A phenylalanine juts from a strand of the HU family DNA-binding protein of Marinobacter, in the midst of a broad hydrophobic surface. The starting design, a 66-residue minibinder, laid two helices across that surface and surrounded the ring with nonpolar side chains.

Target: MRKPELAASIAERTGLTREKASEVITTVTDQISAAAARGEDTTLIGFGTFNIRAREARDGRNPQTGAAIRIPASKTVGFKAGKALKDAFR

Starting binder: SLKEEAMRAFNKHESFIKNVNKELKKMEEEGASSEEIDKKLEELMKSGLDDLFVLMPLFEEIKAQQ

Backbone model:
Amino acid sequence: MRKPELAASIAERTGLTREKASEVITTVTDQISAAAARGEDTTLIGFGTFNIRAREARDGRNPQTGAAIRIPASKTVGFKAGKALKDAFR
Amino acid sequence: SLKEEAMRAFNKHESFIKNVNKELKKMEEEGASSEEIDKKLEELMKSGLDDLFVLMPLFEEIKAQQ
């Protein structure tokens, strides 16, 4: 489904204009995306959770040699479907 | 069917998540800064969250049939 089709569906169901529905879609996607960039989880109750695992770049030590090392930044994204969503497929 | 559409959308969403992680790992291996990783993650998520908007309406419709 493309954004224009989704916006039209939202407008029809809610009474919003298609333009306003498009703004809603953009706001939701922007907020979830920004939270992910901050390393924050987002939970949609009854649906699922976007989990973010983050590690900042830092200095550390090799525990075997004691040598200074640079530990690079990393992020990993997961999506965990909620039980209700998984059960809907059965 | 409605369940088949929901499953296809879910599989596409999982593939999107895997691709996001693949791109981030590549940047990490190339030595990208945390700022570069954060910005890329935000861009990838913005471009691919359309599957969420496919899954949520289908899920609500499935629940309404129960």

All structures and binding outcomes here are predictions, with no experimental measurements behind them.

That ring was target Phe47, covered by the binder's second helix, while the first helix ran from target Phe89 toward a strand carrying target Lys75 and Val77. Below, residues belong to the binder unless marked as the target's. Each mutant was compared with the parent sequence, meaning the best design up to that point.

Asp38→Met + Leu49→Tyr + Ile62→Val left the predicted hold on the target far looser. No reliable binding arrangement emerged. In the parent, Asp38 formed a salt bridge with target Lys75, Leu49 lay against target Thr29, Ile32 and Phe50, and Ile62 touched target Ala88. Losing the charge pair or crowding the leucine's space could have been responsible.

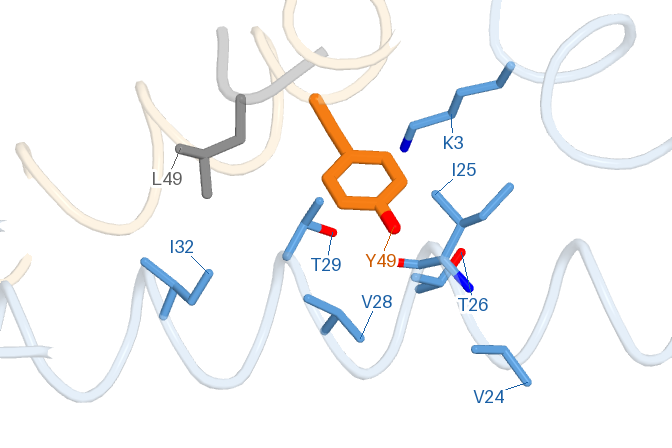
Leu49→Tyr, overlaid on the parent's pose near target Thr29 and Ile32, with the old side chain gray, the new one orange and target residues blue. These views use one predicted model apiece and draw its polar contacts as dashes; the text goes by what most predictions agree on, which may be fewer bonds.

Modelling Val54→Ile + Pro57→Glu suggested better binding, and this became the parent sequence. Ile54 kept valine's contact with target Met1. Pro57 had lacked a steady partner, whereas Glu57 touched target Leu6, hydrogen-bonded to target Ser9 and formed a salt bridge with target Arg13. Removing proline may also have steadied the second helix, though neither mutation was tested alone.

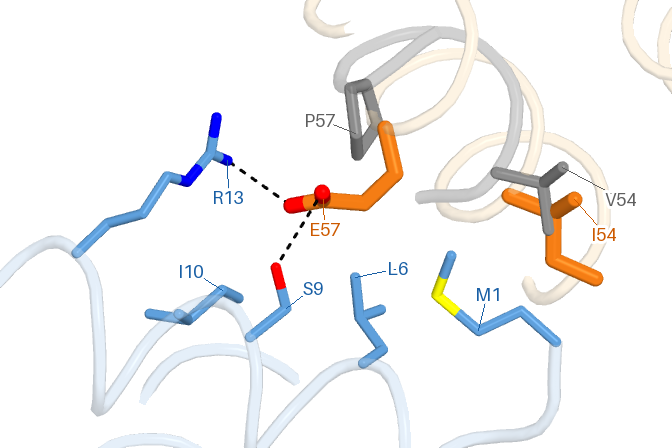
Val54→Ile and Pro57→Glu beside target Met1, Ser9 and Arg13.

The computed interface of Glu28→Thr + Ile54→Phe was likely about as good as the parent's, and the parent stayed. Thr28, on the first helix, hydrogen-bonded to the target backbone at Ala73 instead of Lys75. The larger Phe54 still reached only target Met1.

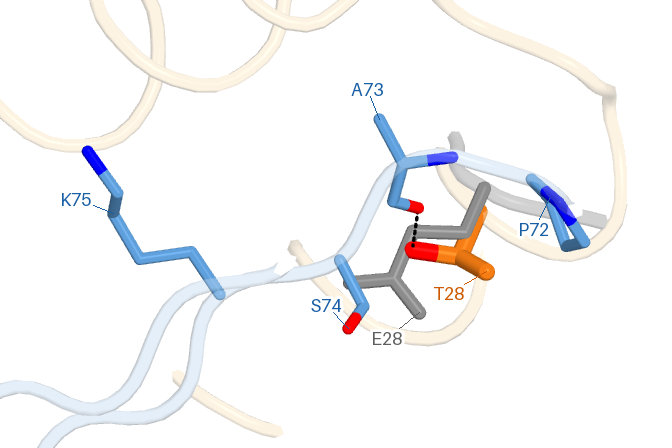
Glu28→Thr along target Pro72 through Lys75.

With Glu28→Ser + Glu42→Lys in place, the target was predicted to be better engaged, and both mutations were carried forward. Ser28 bonded to the backbone of target Ala73, and Ser34 gained a hydrogen bond to target Glu56. The threonine mutant had made both bonds without benefit, so they hardly explain the gain. Lys42 still touched target Ser33 and Ala34, though its reversed charge may have mattered.

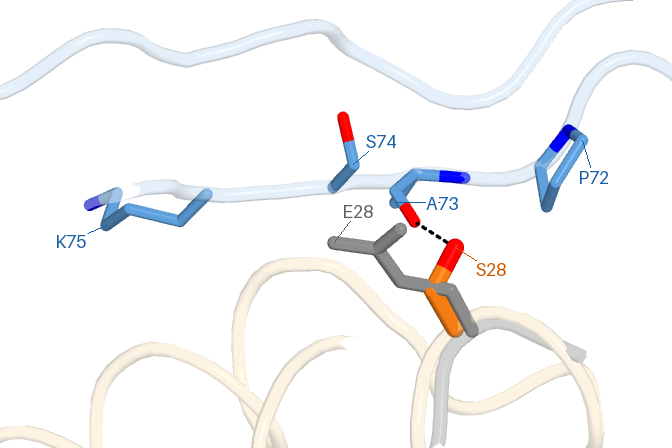
Glu28→Ser beside target Ala73 and Ser74.

Ala9→Leu + Ser28→Glu + Met56→Lys severely compromised predicted affinity. Leu9 found no steady partner, and Glu28 resumed its earlier contacts. Met56 had rested on target Phe47, which Lys56 only grazed, while neighbouring Leu55 lost target Leu85 and Phe89. Putting a charge beside the aromatic ring seems the likeliest cause.

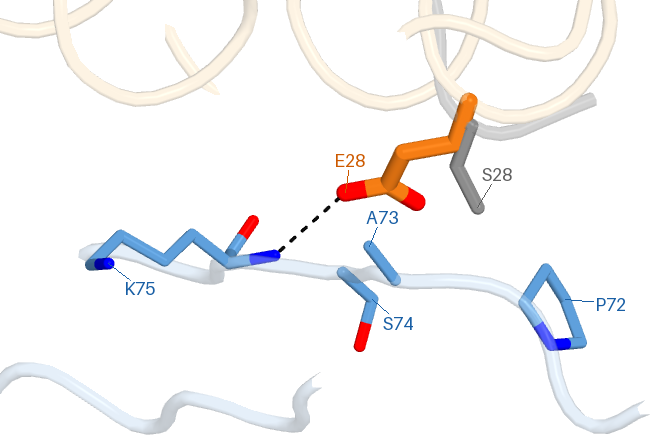
Ser28→Glu beside target Ala73, Ser74 and Lys75.

Ile17→Leu + Leu49→Arg + Phe59→Tyr loosened the modelled hold. Position 17 traded target Val77 for Phe79, and Tyr59 kept its ring contacts while adding a hydrogen bond to the backbone of target Gly46. Arg49 reached target Ile25 but gave up target Ile32, so a charge on this largely nonpolar helix face may have outweighed the new bond.

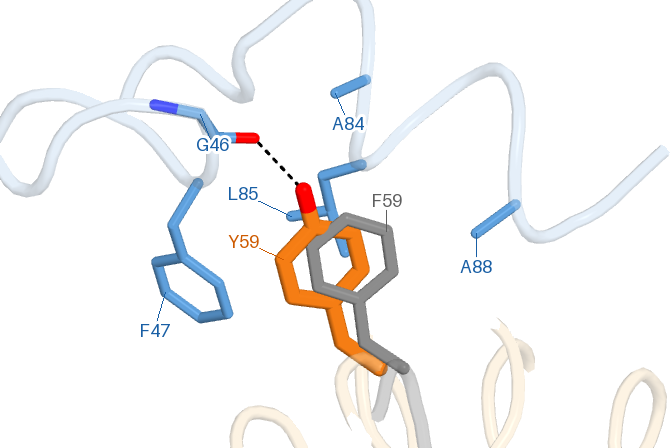
Phe59→Tyr among target Gly46, Phe47 and Leu85.

Calculations on Leu49→Asn + Leu55→Phe + Glu61→Pro suggested much poorer binding. Polar Asn49 lost target Ile32, and Phe55, despite its size, lost target Phe89. Pro61 gave up a salt bridge with target Arg13 and, lacking a backbone amide hydrogen, may have disturbed the helix too.

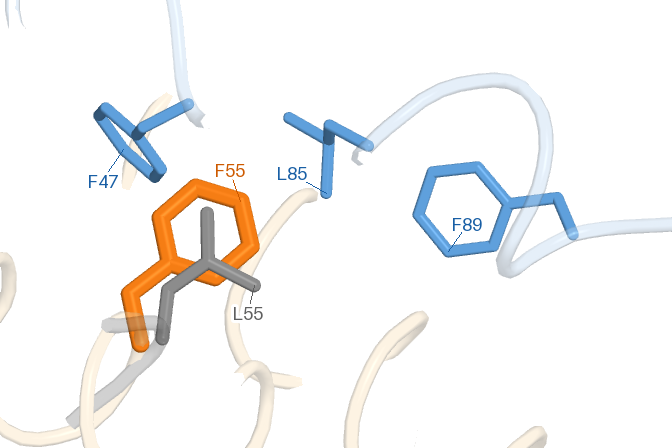
Leu55→Phe with target Phe47, Leu85 and Phe89.

For Lys42→Thr + Phe53→Arg, the computed interface was likely far worse than the parent's. Phe53 had nestled among target Leu6, Ile25 and Val28, but arginine kept only Ile25, plausibly because that greasy patch offered its charge no partner. Thr42 also fell away from target Ser33 and Ala34.

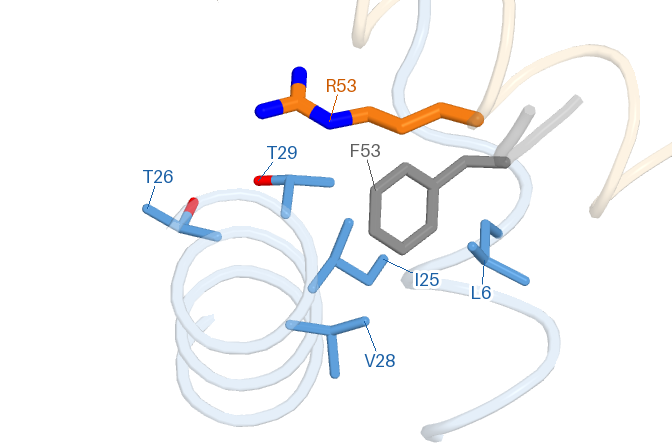
Phe53→Arg facing target Leu6, Ile25 and Val28.

With Ser34→Ile + Met45→Gln in place, predicted engagement was far worse, and the binder's placement became uncertain. Isoleucine could not reproduce serine's side-chain hydrogen bond to target Glu56. Glutamine put a polar amide where methionine had touched target Ser33, Ala36 and Phe50. Either could have hurt.

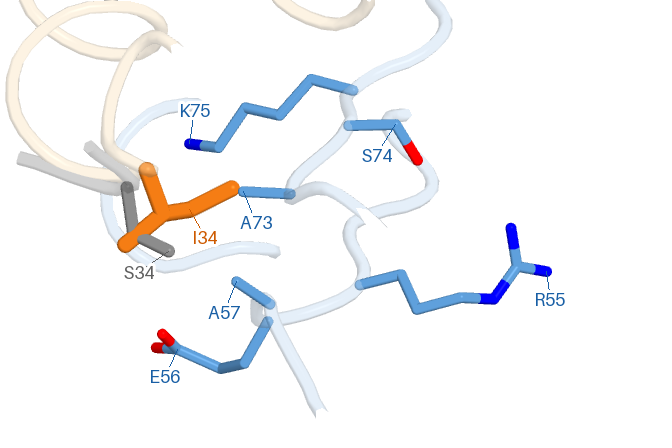
Ser34→Ile near target Arg55, Glu56 and Ala57.

Leu41→Arg + Glu57→Leu sharply reduced expected affinity, leaving no trustworthy complex to inspect. Both mutations appeared to oppose the local chemistry. Arginine brought positive charge to where leucine had fitted against target Ala36, Lys75 and Val77, while Leu57 could neither hydrogen-bond to target Ser9 nor complement target Arg13.

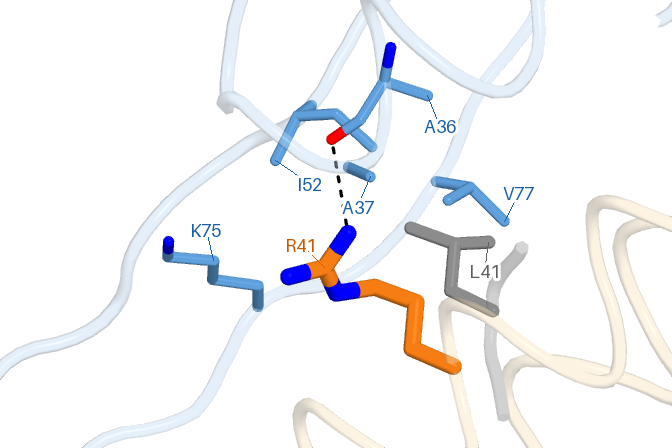
Leu41→Arg among target Ala36, Lys75 and Val77.

Glu14→Trp + Asp38→Arg left the predicted grip much looser, with no dependable docking. Glu14 had only brushed target Phe79, and how the bulky tryptophan would fit was unclear. Arg38 replaced the acidic partner of target Lys75, probably turning attraction into repulsion.

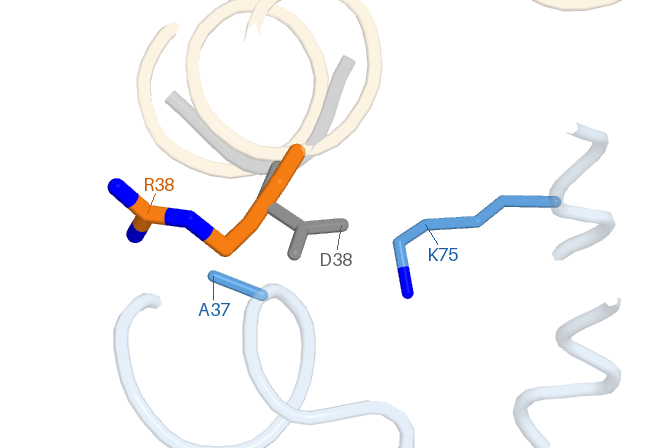
Asp38→Arg beside target Ala37 and Lys75.

Evaluating Asn21→Lys + Leu52→Lys pointed to far poorer predicted binding, and the new contacts could not be established. Asn21 had hydrogen-bonded to the backbone of target Val77, and Leu52 had sat among target Phe47, Phe50 and Phe79. Burying lysine in that cluster would presumably be costly, since a charged group must shed water to enter.

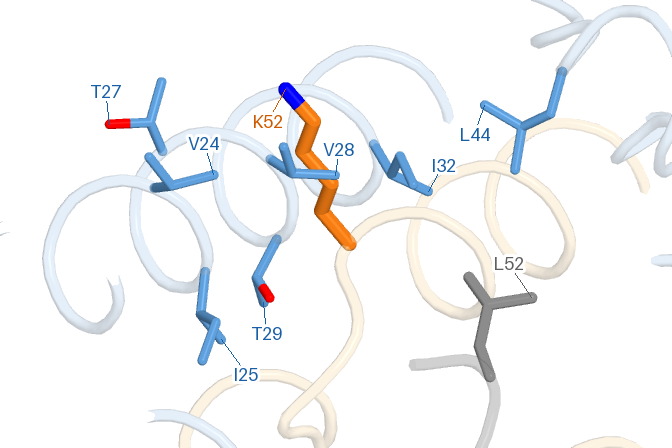
Leu52→Lys, overlaid on the parent's pose near target Val28, Ile32 and Leu44.

The modelled interface of Phe53→Tyr + Leu55→Val was likely much weaker than the parent's. Tyr53 kept the ring's contacts and added hydrogen bonds to target Ile25 and Thr29, while the shorter Val55 lost target Phe89. The new bonds may not have repaid the cost of burying a hydroxyl, or the damage may have come from valine.

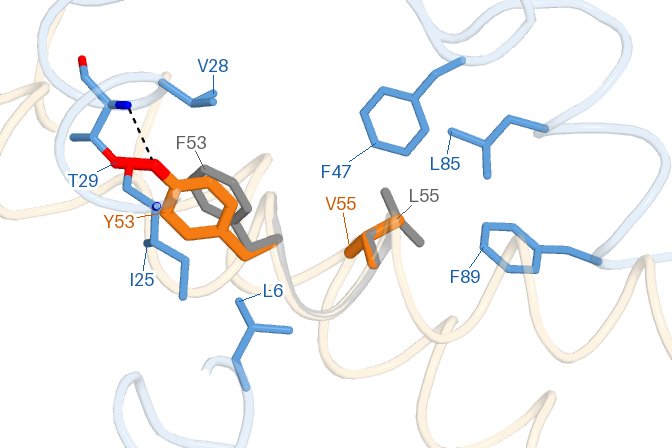
Phe53→Tyr and Leu55→Val with target Ile25, Thr29, Phe47 and Phe89.

With Leu41→Ile + Met45→Ile, the target was engaged far worse in the prediction. Ile41 kept leucine's partners and added target Ala37, but Ile45 exchanged target Ala36 and Phe50 for Ile32. Hydrophobicity alone was apparently insufficient: isoleucine branches close to the backbone and lacks methionine's flexible reach.

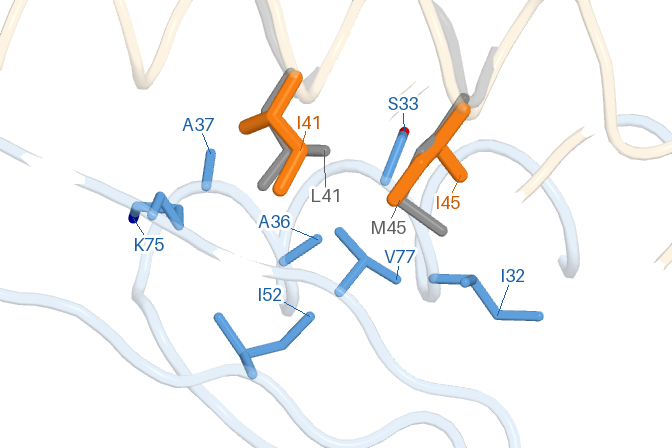
Leu41→Ile and Met45→Ile near target Ile32, Ala36 and Val77.

Ala6→Gly + Glu14→Gly compromised computed affinity. Without alanine's methyl group, position 6 scarcely reached target Phe89, and position 14, Phe10 and Leu52 all lost touch with target Phe79. Glycine's flexibility may also have loosened the first helix.

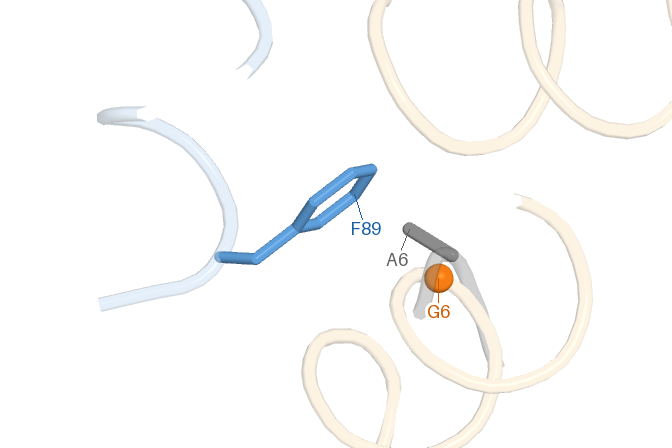
Ala6→Gly opposite target Phe89.

Glu14→Met + Lys46→Arg + Phe53→Met tightened the predicted hold, giving a new parent sequence. Met14 settled against target Phe79, which glutamate had only skimmed. Arg46 preserved the salt bridge with target Asp30. Met53 stayed on target Ile25 and Val28 while swapping target Leu6 for Thr29. Nearby, Glu57 picked up target Leu6, and Glu61 hydrogen-bonded to target Ser9. Better nonpolar fit is a plausible explanation, but no single mutation can take the credit.

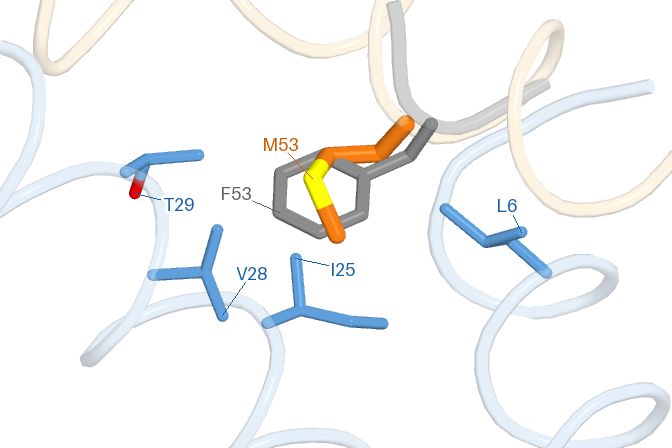
Phe53→Met among target Leu6, Ile25, Val28 and Thr29.

Modelling Lys3→Trp + Ser28→His suggested much poorer binding. Trp3 leaned on target Ala88, which lysine had hardly reached, and His28 added a hydrogen bond to the backbone of target Pro72. Elsewhere, Phe10 lost target Phe79, and Ser34 and Glu61 lost their hydrogen bonds. The bulkier residues may have shifted the binder, since their own contacts do not explain the drop.

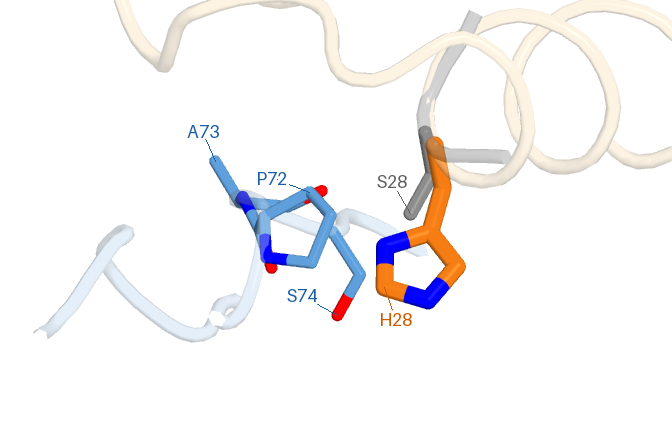
Ser28→His beside target Pro72, Ala73 and Ser74.

The best design overall carried Glu14→Met + Glu28→Ser + Glu42→Lys + Lys46→Arg + Phe53→Met + Val54→Ile + Pro57→Glu. It was predicted to bind far better than the start, with a confidently modelled interface.

Final binder: SLKEEAMRAFNKHMSFIKNVNKELKKMSEEGASSEEIDKKLKELMRSGLDDLMILMELFEEIKAQQ

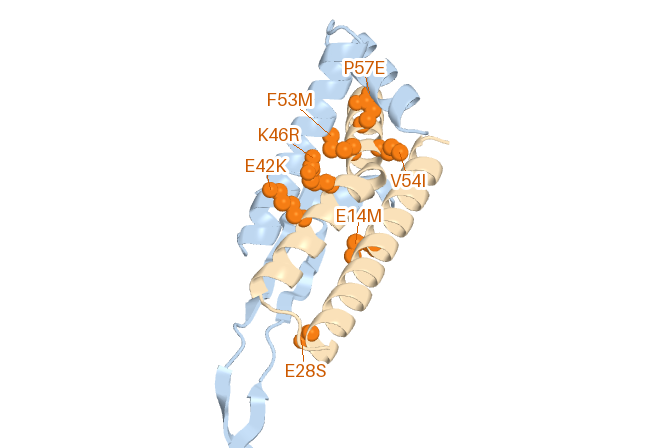
The whole final complex, with the target pale blue, the binder pale orange and side chains that differ from the start as orange spheres.

Against this target, the predictions favor a nonpolar centre: Leu52, Leu55, Met56 and Phe59 around target Phe47, with Ala6, Phe10 and Met14 covering target Phe89 and Phe79. Shape appears to count too, with leucine preferred at 41 and 49 and flexible methionine at 45 and 53.

Around that centre, they favor matched polar partners: Asp38 for target Lys75, a basic residue at 46 for target Asp30, and Glu57 for target Ser9 and Arg13. Asn21 and a small Ser28 supply hydrogen bonds to the target backbone.

Because mutations came in groups, the warnings are tentative. The predictions argue against charged or polar groups at 41, 45, 49, 52, 53 and 56, against side chains branched near the backbone at 45 and 55, and against adding glycine or proline to the helices. They also discourage giving up hydrophobic packing for an extra hydrogen bond.